# Side-chain swaps in a minibinder against a DUF3737 family protein

A tryptophan ringed by other aromatic residues and by lysine and arginine side chains gave this loop-built site its character. It belonged to a DUF3737 family protein from Lactobacillaceae, possibly represented here by a single domain, and the binder was a helical design of 90 residues. Every structure was modelled and every binding outcome was a prediction, with nothing measured.

Target sequence: MQIIKEKYFEGERPLYGLSDTILENITFGEGESPLKETQSLEIKSTIFKYKYPLWYSNNIKVADSTFETMSRSGIWYTNNISIKNSDLQAPKLFRRCKHISLDHVFFSNAEETMWTCEDVKIKNAEINGDYFGKDSLDTYGSRENCIFVSKISRNSSIR

Starting binder: MSVVELLREVGKNSNDPIVKARAEDIIDIYERGPGADGLLPLIREARDALRYVKRLDPNDPNIELLRQVMQILIKKKPGKVDKEDIKAAR

The two are predicted to dock like this:
Amino acid sequence: MQIIKEKYFEGERPLYGLSDTILENITFGEGESPLKETQSLEIKSTIFKYKYPLWYSNNIKVADSTFETMSRSGIWYTNNISIKNSDLQAPKLFRRCKHISLDHVFFSNAEETMWTCEDVKIKNAEINGDYFGKDSLDTYGSRENCIFVSKISRNSSIR
Amino acid sequence: MSVVELLREVGKNSNDPIVKARAEDIIDIYERGPGADGLLPLIREARDALRYVKRLDPNDPNIELLRQVMQILIKKKPGKVDKEDIKAAR
Repeated sequence: MQIIKEKYFEGERPLYGLSDTILENITFGEGESPLKETQSLEIKSTIFKYKYPLWYSNNIKVADSTFETMSRSGIWYTNNISIKNSDLQAPKLFRRCKHISLDHVFFSNAEETMWTCEDVKIKNAEINGDYFGKDSLDTYGSRENCIFVSKISRNSSIR
Repeated sequence: MSVVELLREVGKNSNDPIVKARAEDIIDIYERGPGADGLLPLIREARDALRYVKRLDPNDPNIELLRQVMQILIKKKPGKVDKEDIKAAR
């Protein structure tokens, strides 16, 4: 397992296809689609500034990281992902994902987030946004110490 | 009409925020190019959107537009990876 530390990446598809790597103190700046088609990554203290991070990826652990407001539509078609102690500021995160574990996460804009996902476990989270969790089969399977804030009258079953 | 043009028309015609969002998602996937599974994710998304629209209103004119999207995608031979077809679809 290799280690990449204290780097800044820009452009289209930085680190495409990366596997078996620890990423620490990385910034993915201007561009799109960082870490597309990756597998078996440990990501720590990393900032995603731009759109489409982590599409088509598998076996991903994220900690102490930030998905900034412009990192919209991230984590699509990605399976076996855990995120903890992280700030998720962008809308449309998580589409068609399986086996998601979130712990100590803050969604400041969860608009249209977590759609068509399976086996979702969320604890110690605050989720601010509308249309969270649409068509997610196991969204209610494990929720612990979570706050959901929405401007629209969604059904209370999400809680 | 192209895949993108058809999907923009679907979004424009619909008053349902979920239909609008699904059309936008398909456009995003289409414009980013296929992953390792080729066009299969796109065909799956278009099929699911079509099923959803039919459940809302089986007489919705967007049903025909979504059928046309599916027909275009299926004709591109949705194998796992076809980079030449992807370039041509841009």

The tryptophan was target Trp76. Binder helix 2 lay across it, presenting acidic residues to target Arg72, Lys92 and Arg95, while helix 3 reached target Tyr77 and Arg96. All swaps were in the binder, and each variant was built on and compared with the baseline, the best design up to that point.

## E24D/E45P/D48N

Binder Glu24 formed a salt bridge with target Lys92, near the like-charged Glu112. Binder Glu45 and Asp48 both paired with target Arg96, and Glu45 also hydrogen-bonded to target Tyr77.

These swaps sharply lowered predicted affinity, and the variant could not be placed reliably on the target. Arg96 had lost its acidic partners, and proline may also have distorted helix 3.

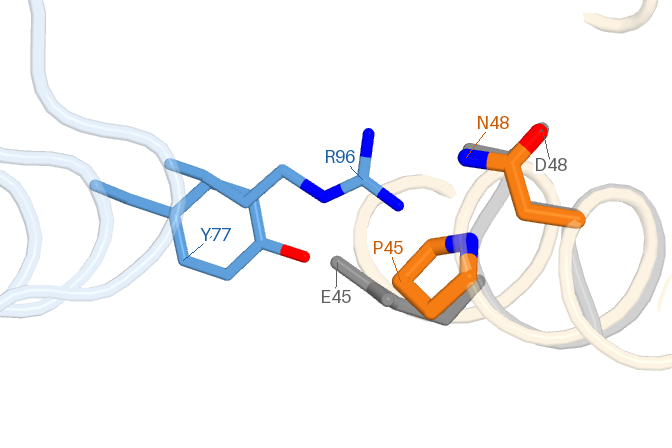
E45P and D48N laid onto the baseline pose near target Tyr77 and Arg96, with old side chains gray, new ones orange and target residues blue. Each close-up shows one of several predicted models, with close polar atoms joined by dashes; the text counts only contacts that most of the models share.

## D25Q/I29T

Binder Asp25 rested against target Trp76 and paired with Lys92 and Arg95. Binder Ile29 nestled among target Trp55, Trp76 and Tyr77.

The predicted verdict was strongly unfavorable, with no trustworthy binding mode. Glutamine lacks the charge for salt bridges, and threonine offers aromatic rings less nonpolar surface. Either loss could have been responsible.

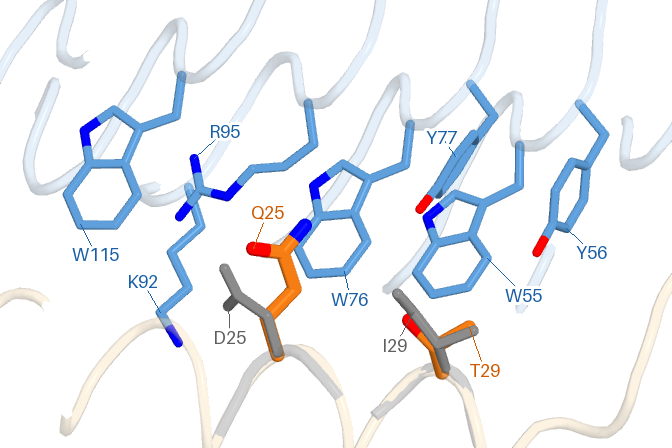
D25Q and I29T laid onto the baseline pose, with target Trp55, Trp76, Tyr77, Lys92 and Arg95.

## D25E/R32W/D48Q

Binder Asp25 and Asp48 supplied the salt bridges described above. Binder Arg32 lay against target Tyr52 and Trp55, paired with Glu32, and made a hydrogen bond to Tyr52 and a backbone one to Arg13.

Computed affinity came out behind the baseline, and the docking was uncertain. A rigid indole may have fitted poorly where a flexible arginine had been, though the longer acid at 25 and the neutral residue at 48 were also candidates.

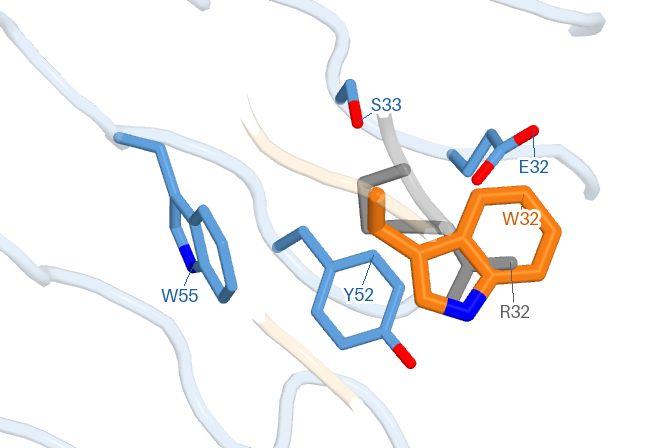
R32W beside target Glu32, Ser33, Tyr52 and Trp55.

## E31D/R32G/L42A

Binder Glu31 and Leu42 had no lasting contact with the target, whereas Arg32 engaged target Arg13, Glu32, Tyr52 and Trp55.

Together the swaps greatly raised predicted affinity, and the variant became the baseline. Binder Asp31 formed a salt bridge with target Lys51 and both touched and hydrogen-bonded to Tyr52, despite the nearby negative charge of target Glu32. Binder Gly32 made backbone hydrogen bonds to target Arg13 and Lys36, while Ala42 stayed out of contact.

Binder Asp28 also gained hydrogen bonds to target Tyr52 and Ser73, although the Glu24 salt bridge and binder Pro17's contact with target Tyr131 disappeared. Removing the arginine plausibly let the end of helix 2 settle closer, bringing short acids within reach of Tyr52, but no swap was tested alone.

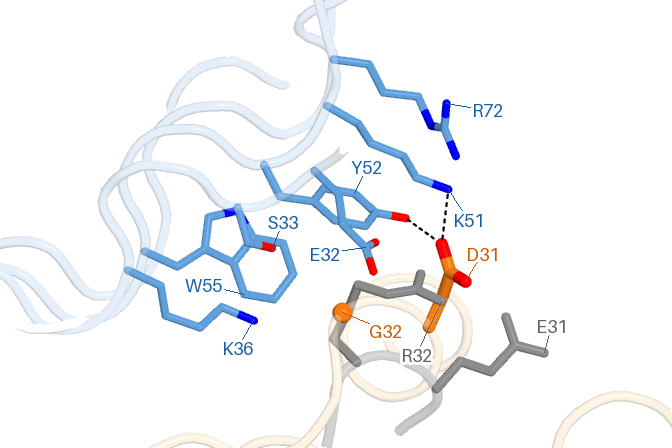
R32G and E31D with target Glu32, Lys36, Lys51, Tyr52 and Trp55.

## D31E/G35I/P41F

Binder Asp31 held target Lys51 and Tyr52. Gly35, in the binder's loop, grazed target Tyr16, Glu37 and Tyr56, and binder Pro41 rested on target Tyr56 and Tyr77.

The modelled verdict was heavily unfavorable. Binder Glu31 made no stable contact, Ile35 leaned on target Tyr16, and Phe41 met the same tyrosines as proline had. The Pro17 and Glu24 contacts returned, but backbone hydrogen bonds from binder Gly32, Pro34 and Ala36 were lost. Glutamate seemed too long for position 31, and the branched isoleucine may have disturbed the turn.

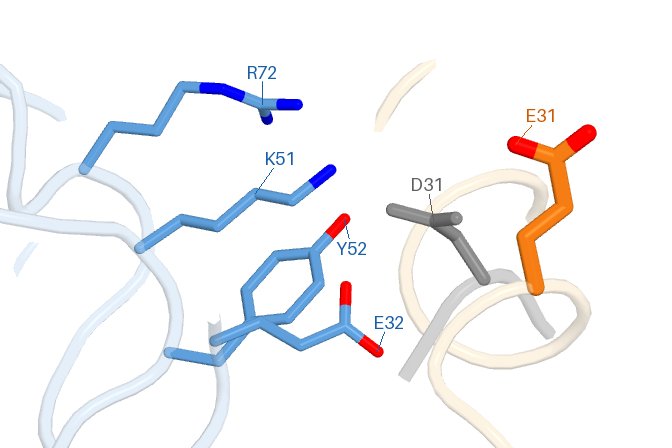
D31E near target Glu32, Lys51, Tyr52 and Arg72.

## D28P/A36G/E45W

Binder Asp28 hydrogen-bonded to target Tyr52 and Ser73, lay against Trp76 and paired with Lys92. Binder Ala36 made a backbone hydrogen bond to target Glu37, and Glu45 held target Tyr77 and Arg96.

Predicted affinity came out far behind, and no dependable complex emerged. Both acidic anchors were gone, and proline and glycine each tend to destabilize a helix, leaving several possible causes.

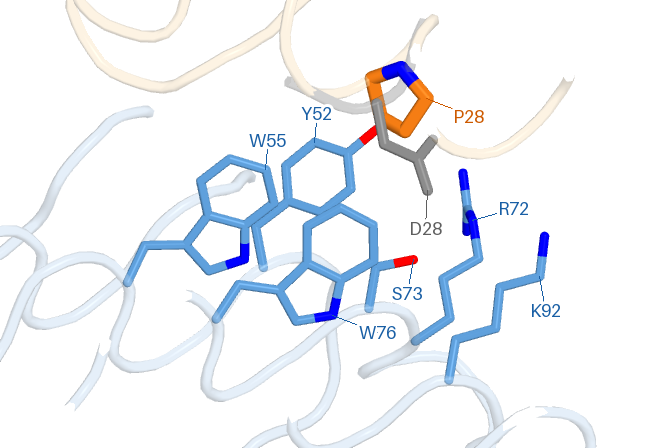
D28P with target Tyr52, Arg72, Ser73, Trp76 and Lys92.

## P41E/E45K

Binder Pro41 touched target Tyr56 and Tyr77. One helical turn away, Glu45 hydrogen-bonded to Tyr77 and paired with target Arg96.

This pair raised computed affinity and was carried forward. The binder shifted, and Glu41 took over the bonds to Tyr77 and Arg96. Binder Asp28 settled against target Ser73, and Gly35 gained a backbone hydrogen bond to target Tyr56. Binder Arg22 moved away from the like-charged Arg96, while Ala21 left target Trp115 and Asp25 left Trp76.

Moving the acid probably allowed a better overall fit. Binder Lys45 sat near the positive target Arg95, so it offered no obvious attraction of its own.

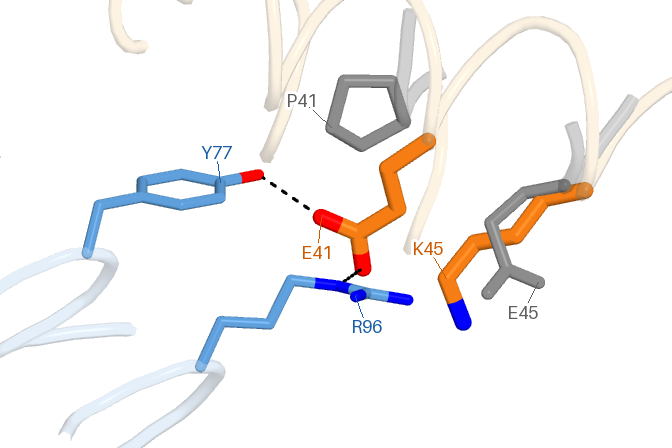
P41E and E45K near target Tyr77 and Arg96, with the old binder laid onto the new pose.

## D28R/G32D/G33Y

Binder Asp28 now paired with both Arg72 and Lys92 of the target, amid Tyr52, Ser73 and Trp76. Binder Gly32 and Gly33 made backbone hydrogen bonds to target Lys36.

The predicted verdict was decidedly unfavorable, with no reliable placement. Arginine at 28 would face positive residues, and side chains on the glycines could have crowded the backbone's approach to Lys36.

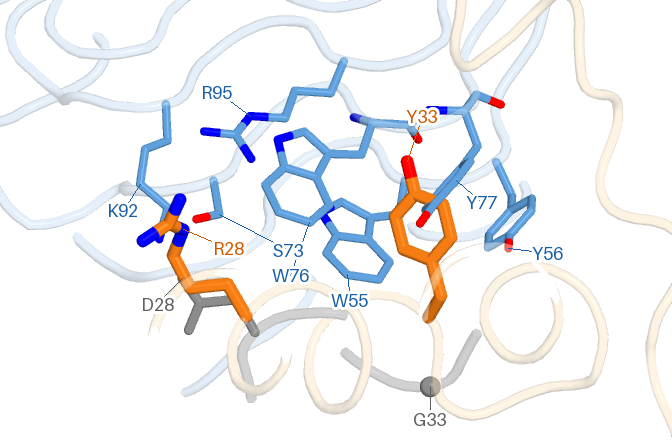
D28R and G33Y laid onto the baseline pose, with target Trp55, Tyr56, Ser73, Trp76 and Lys92.

## E24K/P34A/E41L

Binder Glu24 only brushed target Lys92, as Pro34 did target Tyr56. Binder Glu41 was bonded to target Tyr77 and Arg96.

Expected affinity came out well behind, and the binding mode was unresolved. Leucine could make neither of Glu41's polar bonds, which seemed the likeliest cost. Lysine at 24 may have added repulsion from Lys92.

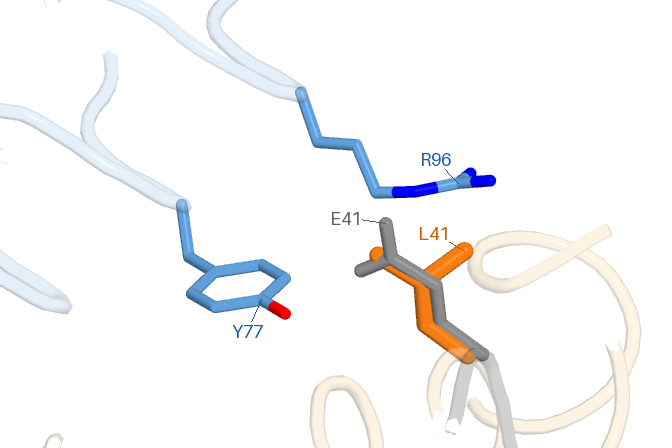
E41L laid onto the baseline pose beside target Tyr77 and Arg96.

## D25E/D37S/E41D

Binder Asp25 paired with target Lys92 and Arg95, close to Glu112. Binder Asp37 lay against target Tyr56 and hydrogen-bonded to it, and Glu41 held target Tyr77 and Arg96.

The swaps steeply lowered predicted affinity and left the complex poorly defined. Positions 25 and 41 kept their charge but changed length, suggesting that reach mattered too. Loss of the acid at 37 could equally have contributed.

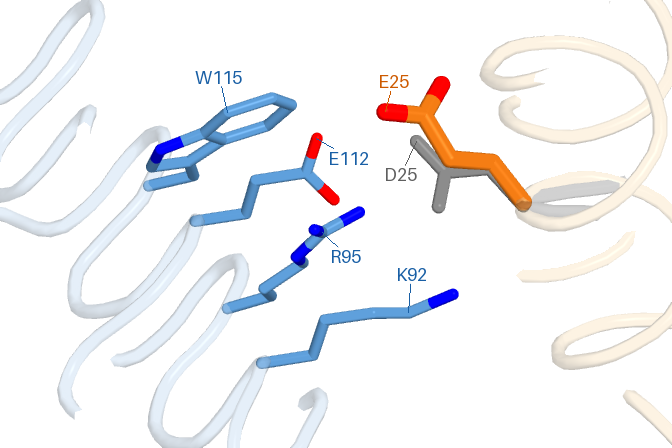
D25E laid onto the baseline pose, with target Lys92, Arg95, Glu112 and Trp115.

## E5D/D48E/K77Y

None of binder Glu5 in helix 1, Asp48 in helix 3 or Lys77 in a loop had a persistent target contact in the baseline.

The computed verdict was favorable, and this variant became the baseline. The new residues made no lasting contact either, so the interface did not explain the gain.

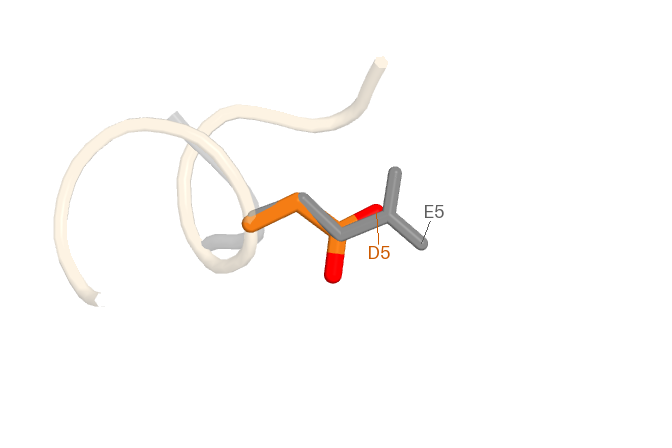
E5D, with no target residue close enough to be drawn.

## E24H/G38E

Binder Glu24 skimmed target Lys92, and Gly38 in helix 3 lightly touched target Tyr56 and Tyr77.

Predicted affinity came out far behind. Binder His24 made no stable contact, while Glu38 paired with target Lys92 and hydrogen-bonded to Ser73. The binder shifted, however, and Asp28 lost target Trp76 while Asp37 lost its hydrogen bond to target Tyr56. The new salt bridge apparently came at the expense of a better fit.

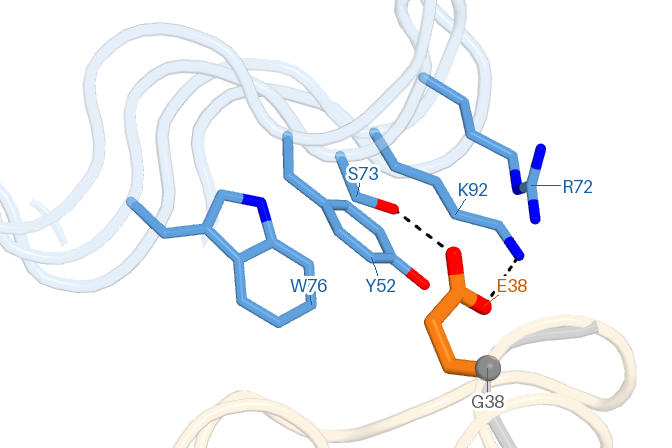
G38E with target Tyr52, Ser73, Trp76 and Lys92, the old binder laid onto the new pose.

## P17S/K45W

Binder Pro17 was at the fringe of target Arg159, and Lys45 sat near the like-charged target Arg95.

These swaps lowered modelled affinity. Yet binder Ser17 hydrogen-bonded to Arg159, and Trp45 rested on target Trp115. Binder Arg22 also reached Trp115 and paired with target Glu112, though it came near Arg95. The added contacts left the decline largely unexplained.

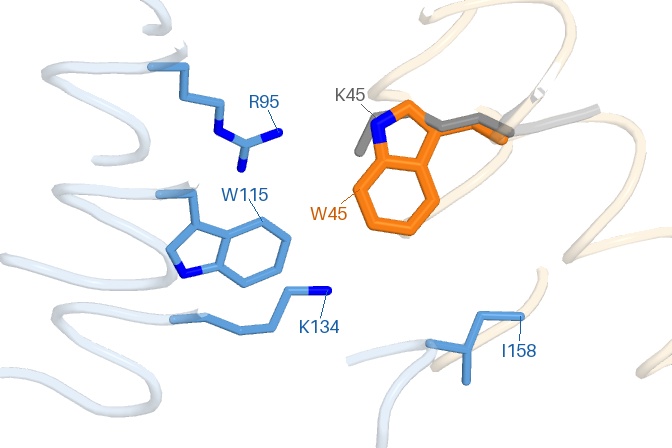
K45W with target Arg95, Trp115, Lys134 and Ile158.

## D28E/G35N/K45I

Binder Asp28 engaged target Tyr52, Arg72, Ser73, Trp76 and Lys92. Binder Gly35 made a backbone hydrogen bond to target Tyr56, and Lys45 lay near target Arg95.

The predicted verdict was strongly unfavorable. Binder Glu28 kept the salt bridges and the bond to Ser73, but lost Trp76 and the hydrogen bond to Tyr52. Binder Asn35 kept the backbone bond and pressed against Tyr56, while Asp37 lost that ring. Ile45 had no lasting contact, and Arg22 again approached target Arg95, Glu112 and Trp115. The longer acid probably fitted less snugly, and asparagine may have displaced Asp37.

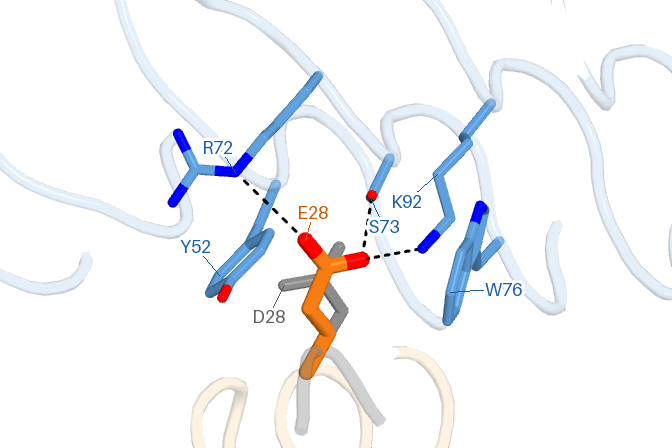
D28E among target Tyr52, Arg72, Ser73, Trp76 and Lys92.

## D28F/Y52L

Binder Asp28 held the same network of salt bridges and hydrogen bonds. The binder's own Tyr52, in helix 3, had no regular target contact.

Computed affinity came out far behind, without a credible docking. Despite the aromatic surroundings, phenylalanine was probably too bulky and could not satisfy the polar groups there. An effect of Y52L on the binder's fold could not be excluded.

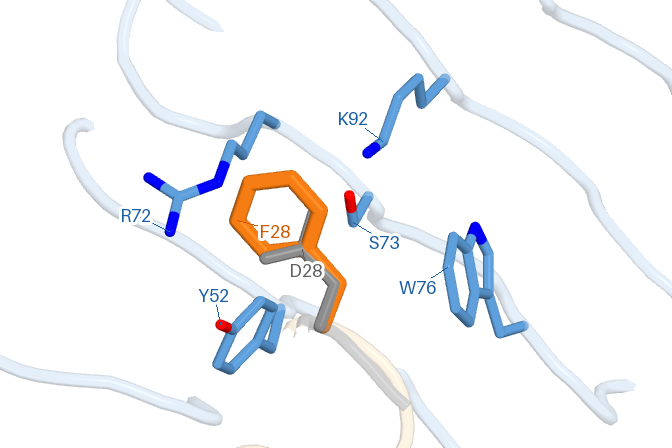
D28F laid onto the baseline pose, with target Tyr52, Arg72, Ser73, Trp76 and Lys92.

## The resulting design and what the target favored

The best design carried E5D/E31D/R32G/P41E/L42A/E45K/D48E/K77Y. It was predicted to bind far better than the start, with a confidently modelled interface.

Final binder: MSVVDLLREVGKNSNDPIVKARAEDIIDIYDGGPGADGLLEAIRKAREALRYVKRLDPNDPNIELLRQVMQILIKKYPGKVDKEDIKAAR

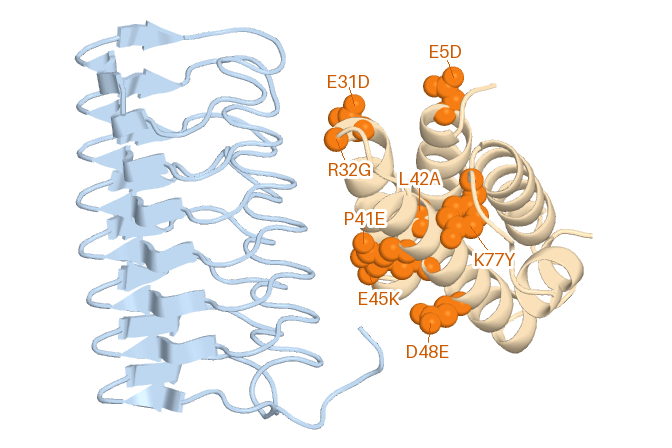
The whole final complex, with the target pale blue, the binder pale orange and side chains that differ from the start as orange spheres.

Because swaps always came in groups, preferences at single positions remained inferences. The predictions favored short acids along binder helix 2: Asp25 for target Lys92 and Arg95, Asp28 for target Tyr52, Arg72, Ser73 and Lys92, and Asp31 for target Lys51 and Tyr52. Nonpolar Ile29 joined Asp28 against target Trp76.

They also favored glycines at binder positions 32, 33 and 35, whose backbone bonded to target Lys36 and Tyr56, and a glycine at 38. On helix 3, Asp37 served target Tyr56, and the longer Glu41 reached target Tyr77 and Arg96.

The predictions argued against neutralizing or resizing these acids, putting proline at 28 or 45, and adding bulk around the turn. Extra contacts near target Trp115 brought no net predicted gain. The best-rated designs set acids of the right length against the target's basic and hydroxyl groups, with a turn small enough to lie close.